Interviewer: The target is an ASCH domain-containing protein from Vibrionaceae, with this sequence: MDIQTAQKQFPIGQKVKYFPLLNVAEYFHVGEVRSEPWEVCGEVVVAITGKAGGLSVEHLEVFEEVDGKDNHS

The starting minibinder is: GPFKEIEELKNPEFDEIIVEKQNGLYGIKFEKDGKTTAFNIDKDGEVSILKQVDIPEEKLKDVADEIIDVLENGEEVDEKLAKLLLKVLN

The two are predicted to dock like this:
């Protein structure tokens, strides 16, 4: 995913799940995108609230609201 | 100001090792046996995964402080970093 695509999918303020391990779907952190995308070691990253550093956009998933639960703050 | 320094390290056990210093962040990328792993470490030792092949984050956290020490001291970085990365892979 290039920087331009990452800007569209993960704009600042977007709620996301960050998965440190792609093969462990139960282990994730919830946060909001707080930076424009940039590159670290050729990998496209963004920063999210609650974590330091850059997180790979390949490890992010848009956080979707589900019916019957409306407490996301 | 903040600027980016890239250093390629040589070790016969690896196809490639890249260290990327950004103000407040160390990016590390390595390739071995056709597989690529990349992560960054902030100045407080927090690890963030950029690209991973079945390596638990906890193993990277276990060596993060040692990696920072090696990179900040600058002595025999090629050999010392490679040993730490092999430790994570095993």
């Amino acid at each position: 995913m290039d920087i331009q695509t990452a800007q569209k999918q993960f704009p600042i303020g977007q709620k996301v799940k960050y998965f440190p391990l792609l093969n462990v779907a139960e282990y994730f952190h919830v946060g909001e995108v707080r930076s424009e995308p940039w590159e670290v070691c050729g990998e496209v990253v963004v920063a999210i609230t609650g974590k330091a550093g850059g997180l790979s956009v390949e490890h992010l998933e848009v956080f979707e609201e589900v019916d019957g639960k409306d407490n996301h703050s | 100001g903040p600027f980016k320094e890239i250093e390629e390290l040589k070790n016969p056990e690896f196809d490639e090792i890249i260290v990327e210093k950004q103000n407040g962040l160390y990016g590390i990328k390595f390739e071995k046996d056709g597989k690529t792993t990349a992560f960054n470490i902030d100045k407080d030792g927090e690890v963030s995964i950029l690209k991973q092949v079945d390596i638990p984050e906890e193993k990277l956290k276990d060596v993060a402080d040692e990696i920072i020490d090696v990179l900040e001291n600058g002595e025999e970085v090629d050999e010392k970093l490679a040993k730490l990365l092999l430790k994570v892979l095993n």

Designer: Every structure and outcome here is a computer prediction, with no laboratory measurement behind it.

Interviewer: In the first trial, does Q22I+I49E+D54E leave predicted binding intact?

Designer: No, it impairs it, and the binder has no reliable placement. The binder's Gln22 starts out hydrogen-bonded to the target's Trp38 and Glu39 backbone, which an isoleucine side chain cannot do. Glu49 adds charge where Ile49 rests against the target's His59, while position 54 has no lasting contact to lose. The edits come together, so none can be singled out.

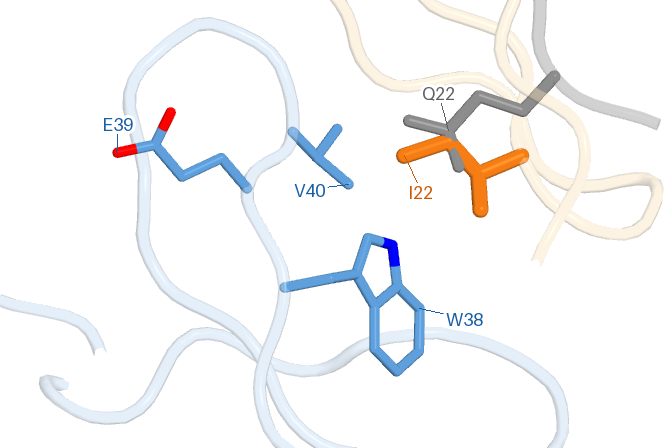
Q22I beside the target's Trp38, Glu39 and Val40, with the old side chain gray, the new one orange and target residues blue. These views use one predicted model apiece and draw its polar contacts as dashes; only those that persist from model to model count as bonds in the text.

Interviewer: Say we put V53S into the starting design. Predicted gain, loss, or no real change?

Designer: No real change. This binder loop position makes no consistent contact as valine or serine, which may be why a small polar side chain is tolerated.

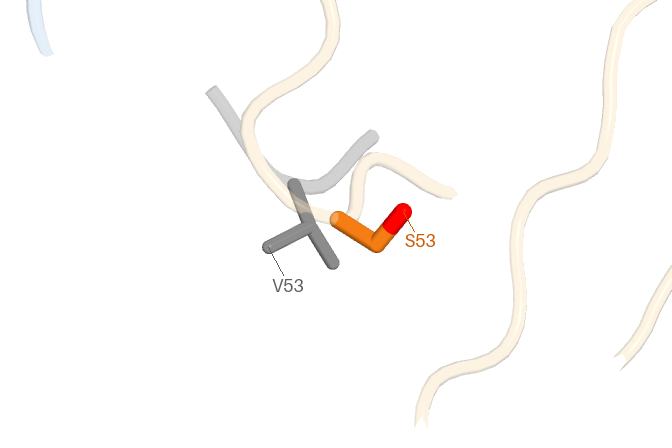
V53S, with no target residue close enough to draw.

Interviewer: Does E20Q+D42N+L50K undermine what the best design so far is predicted to do well?

Designer: Yes, it undermines it, and the modelled complex becomes uncertain. Two binder residues lose their charge: Glu20, which lies against the target's Val40 and Cys41, and Asp42, which meets its Ala52. Lysine replaces Leu50, which nestles against the target's Val40 and Glu43. A charge beside that greasy valine could be costly, though the other edits may contribute.

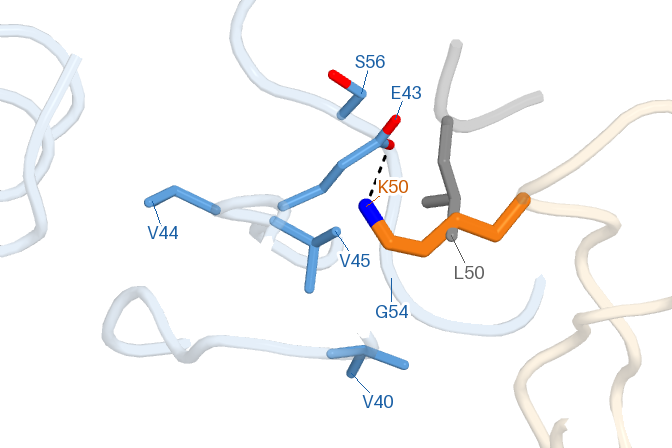
L50K with the target's Val40, Glu43, Val44, Val45, Gly54 and Ser56.

Interviewer: With I49L, would the binder be expected to hold the target more firmly?

Designer: No, about as firmly as before. The binder's residue 49 keeps its backbone hydrogen bond to the target's Tyr18, while its side chain trades the target's His59 for Pro20. That looks like an even exchange between similar hydrophobic residues.

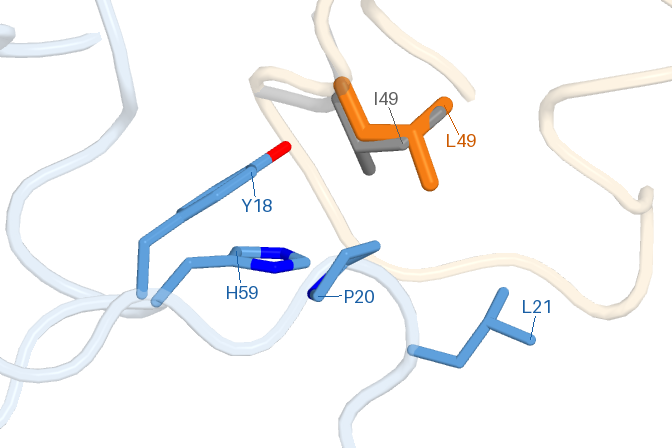
I49L with the target's Tyr18, Pro20, Leu21 and His59.

Interviewer: Does the T37I+Q52S variant hold on more tightly in the prediction?

Designer: Seemingly not; its grip stays similar. The binder's position 37 stays out of regular contact. Its Gln52 grazes the target's Pro20, Leu21 and His59, and Ser52 just as lightly brushes Leu22 and His59. Hydrogen bonds appear from the binder's Lys4 to the target's Glu39 backbone, and from the binder's Val53 backbone to the target's Asn23, without a net benefit.

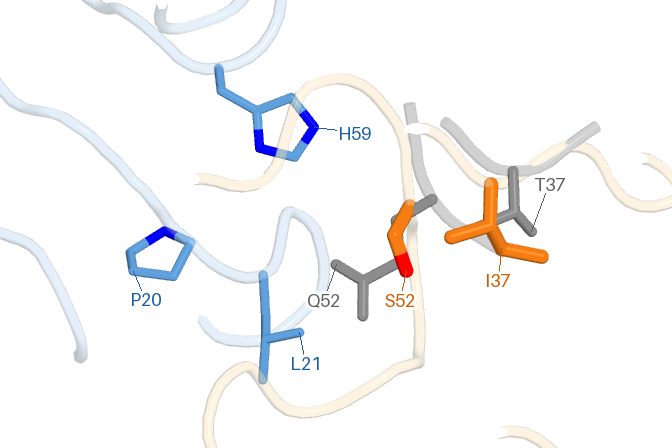
Q52S and T37I, with the target's Pro20, Leu21 and His59.

Interviewer: Does Q22A+Q52R leave modelled binding intact?

Designer: No, it impairs it, leaving no trustworthy arrangement. Alanine removes the amide of the binder's Gln22, a hydrogen-bonding group, and Arg52 brings a long, charged side chain near the target's Pro20 and Leu21. Either could be responsible.

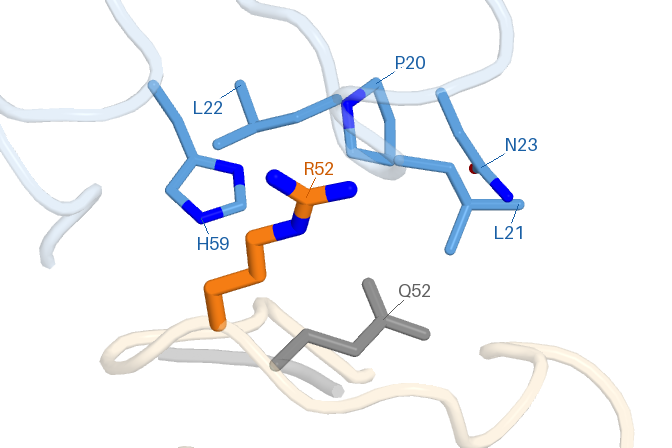
Q52R with the target's Pro20, Leu21, Leu22, Asn23 and His59.

Interviewer: Suppose we try Q22M+L50Q. Gain, loss, or no real change in predicted binding?

Designer: Loss, again with the binder's position unresolved. Methionine is a poor substitute for the hydrogen bonding of the binder's Gln22, and Gln50 offers a polar amide to the target's Val40. Both positions feature in earlier losses, but always alongside other edits, so each is only a suspect.

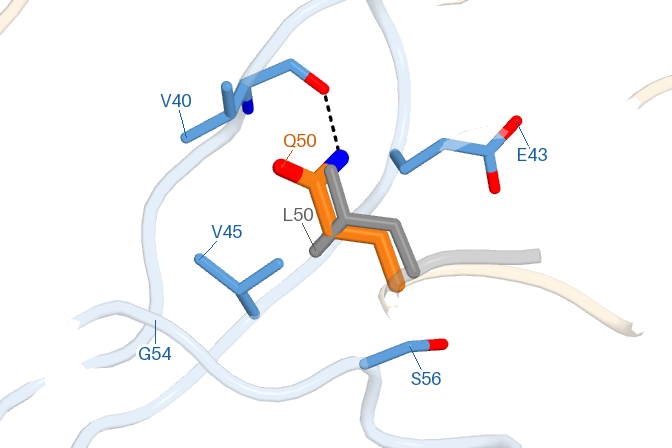
L50Q with the target's Val40, Glu43, Val45, Gly54 and Ser56.

Interviewer: Does G27A+I49L+Q52S undermine the predicted hold of the best design so far?

Designer: No, it builds on it by a large margin and becomes the best design so far. The binder's Ser52 now pairs backbone to backbone with the target's Leu22 and makes a backbone hydrogen bond to its His59. The binder's Leu50 pairs likewise with the target's Ser56, while its Ile18 and Lys29 gain close contact with the target's Cys41 and Glu43, respectively.

Some contacts go. The binder's Leu49 gives up the bond to the target's Tyr18 and only skims Pro20, Gly54 and Leu55. The binder's Glu20 stops nestling against the target's Val40 and Cys41, and its Asn40 loses a bond to the target's Gly54.

Interviewer: Which edit deserves the credit?

Designer: We can't tell. I49L changes little alone, as does Q52S alongside T37I. G27A is never tested alone, and the binder's Ala27, like the glycine, only grazes the target's Val40 and Cys41. Alanine generally suits a strand better than glycine, so the combination may reseat the binder for better backbone pairing.

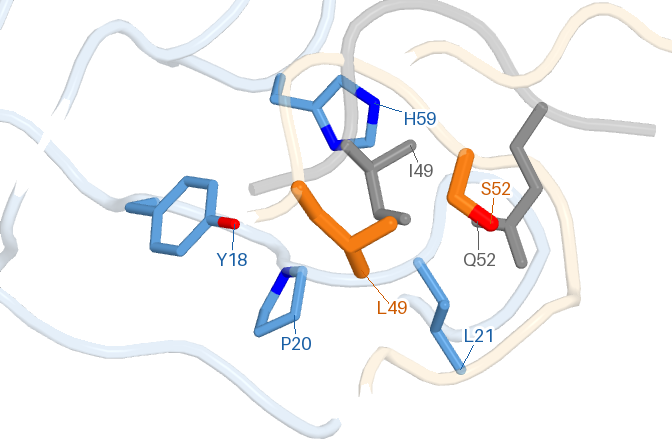
Q52S and I49L with the target's Tyr18, Pro20, Leu21 and His59.

Interviewer: With I28F+K29T+L49W added, would the binder be expected to hold more firmly?

Designer: No, far less firmly, and no dependable complex emerges. The binder's Lys29 lies along the target's Cys41 and Glu43, hydrogen-bonding to the backbone of the first and forming a salt bridge with the second. Threonine has neither that reach nor that charge. Large rings at the binder's lightly contacting positions 28 and 49 might also crowd the fit.

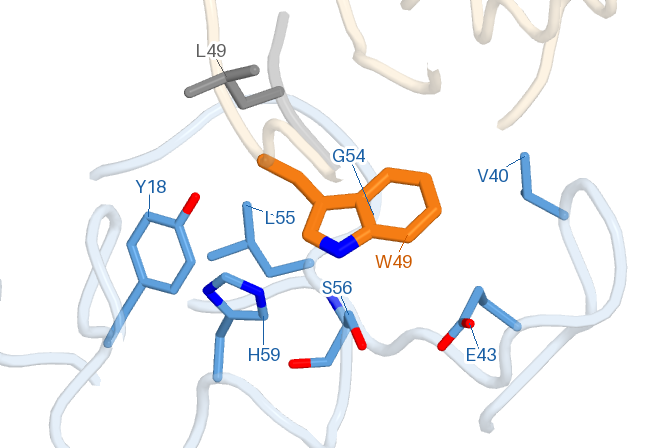
L49W with the target's Tyr18, Val40, Glu43, Gly54, Leu55, Ser56 and His59.

Interviewer: Does the L50I variant hold on more tightly in the model?

Designer: Seemingly yes, and it becomes the best design so far. The binder's Ile50 keeps the same contact with the target's Val40 and the same backbone pairing with its Ser56, so the contacts don't explain the gain. Isoleucine branches close to the backbone and favors strands, which may steady this segment.

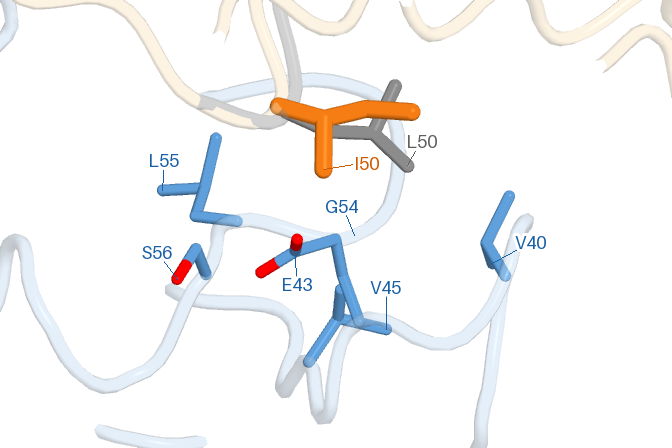
L50I with the target's Val40, Glu43, Val45, Gly54, Leu55 and Ser56.

Interviewer: Does K29I+K51R leave predicted binding intact?

Designer: No, it impairs it severely, and the docking becomes unreliable. The binder's Ile29 cannot form lysine's salt bridge with the target's Glu43. The binder's Lys51 sits against the target's Glu43, Ser56 and His59, with salt bridges to Glu43 and Glu58. Arginine preserves that charge, but its broader tip might fit differently. This pair doesn't separate the two effects.

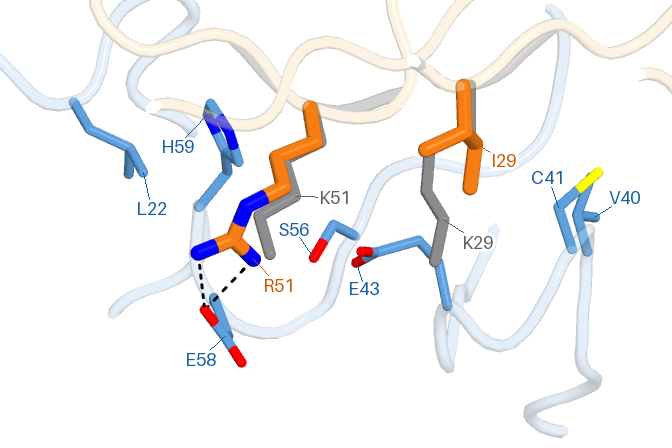
K51R and K29I with the target's Leu22, Val40, Cys41, Glu43, Ser56, Glu58 and His59.

Interviewer: Say we introduce I6Y+K29F+I50V. Predicted gain, loss, or no real change?

Designer: A large loss, with no credible bound position. Phenylalanine removes the charge and side-chain hydrogen bonding of the binder's Lys29. Val50 offers less surface to the target's Val40, and Tyr6 adds bulk where Ile6 just brushes the target's Cys41. Losing Lys29 is the thread shared by the large losses, though it is not isolated here.

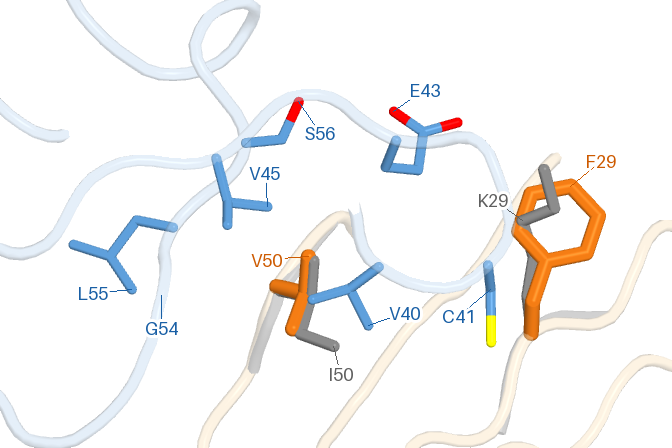
I50V and K29F with the target's Val40, Cys41, Glu43, Val45, Gly54, Leu55 and Ser56.

Interviewer: Does E7F+V77G undermine what the best design so far is predicted to do well?

Designer: No, it builds on it, and both edits carry forward. Neither binder position, 7 in a strand or 77 in a helix, contacts the target consistently before or after. The binder's Glu20 does settle back against the target's Val40 and Cys41. That suggests an indirect effect, but neither its route nor the responsible edit is clear.

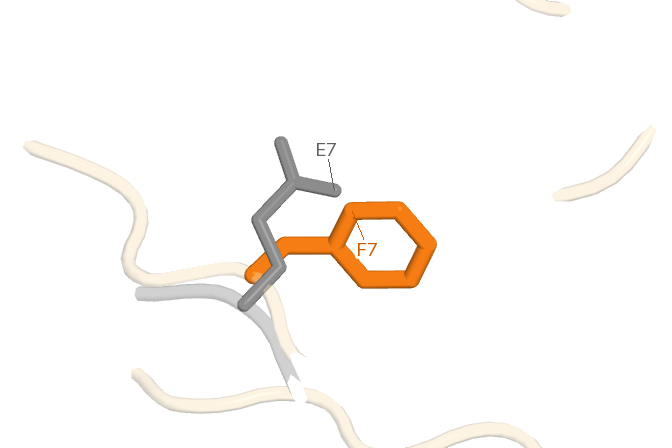
E7F, with no target residue near enough to be shown.

Interviewer: With I18M+D54Y, would the modelled binder hold more firmly?

Designer: No, about as firmly, so the edits aren't kept. The binder's Met18 covers the target's Cys41 as isoleucine does, plausibly because both are hydrophobic. Its Tyr54, like the aspartate, only skims the target's Leu21 and Asn23. Close contact lapses between the binder's Glu20 and the target's Cys41, and between the binder's Val53 and the target's Asn23, at little apparent cost.

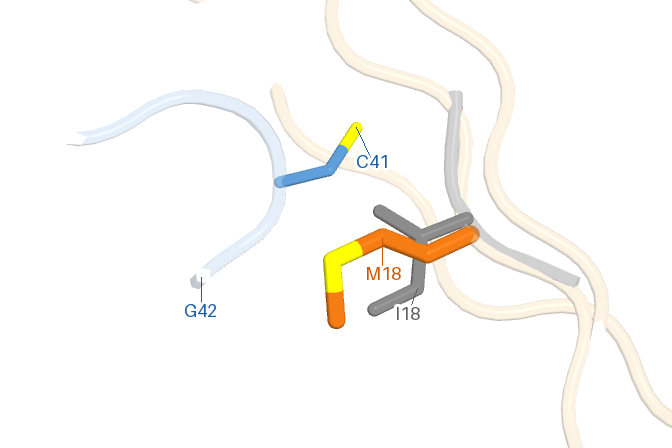
I18M with the target's Cys41 and Gly42.

Interviewer: Does the K29Y variant have a tighter predicted hold?

Designer: Seemingly not; its grip loosens. The binder's Tyr29 still lies against the target's Cys41 and Glu43, but the hydrogen bond and salt bridge are gone. This edit stands alone, so it is the clearest sign that covering the surface is not enough. Lysine's charged tip seems to matter, which also fits the losses involving threonine, isoleucine and phenylalanine here.

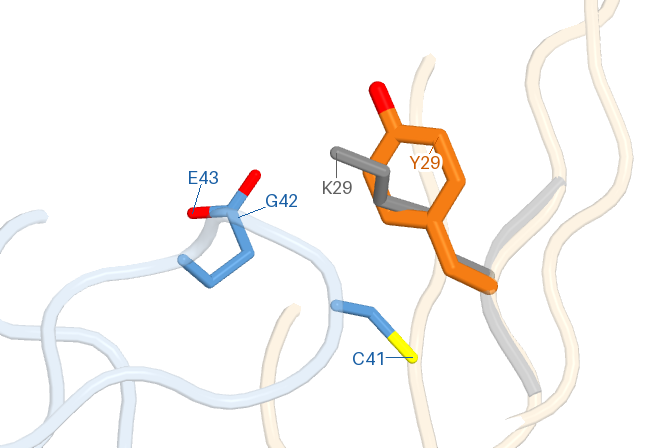
K29Y with the target's Cys41, Gly42 and Glu43.

Interviewer: Does D54N leave predicted binding intact?

Designer: Yes, essentially untouched, and the best design so far stands. The binder's Asn54 grazes the target's Leu21 and Asn23 as the aspartate does, although the binder's Val53 no longer rests against Asn23. Charge at this peripheral position appears to matter little.

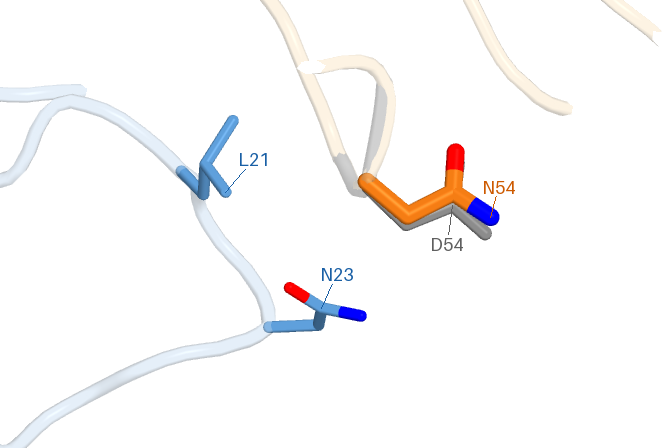
D54N with the target's Leu21 and Asn23.

Interviewer: Which design is best overall?

Designer: The one carrying E7F+G27A+I49L+L50I+Q52S+V77G, which is predicted to bind far better than the start, with a confidently modelled interface. Its sequence is: GPFKEIFELKNPEFDEIIVEKQNGLYAIKFEKDGKTTAFNIDKDGEVSLIKSVDIPEEKLKDVADEIIDVLENGEEGDEKLAKLLLKVLN

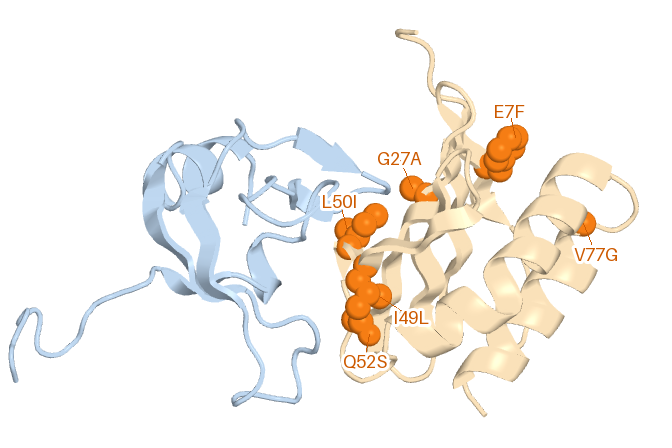
The whole final complex, with the target pale blue, the binder pale orange and side chains that differ from the start as orange spheres.

Interviewer: What does this target want from a binder?

Designer: The predictions favor positive charge facing the target's acidic residues: the binder's Lys29 reaching Glu43, and its Lys51 reaching Glu43 and Glu58. At the target's Val40 and Cys41, they favor hydrophobic cover, with isoleucine ahead of leucine at binder position 50 and isoleucine or methionine at 18. The binder's Glu20 adds contact there and a hydrogen bond to the target's Cys41 backbone.

They also favor backbone pairing, from the binder's Ile50 to the target's Ser56, and from its Ser52 and Val53 to the target's Leu22 and Asn23. The best design achieves this with Ala27, Leu49 and the small Ser52 together, while binder position 54 is fairly forgiving.

The clearest thing to avoid is an uncharged replacement for the binder's Lys29. Polar or charged residues at binder position 50, glutamate or tryptophan at 49, arginine at 51 or 52, and replacing Gln22 also warrant caution, though each appears only in combination with other edits.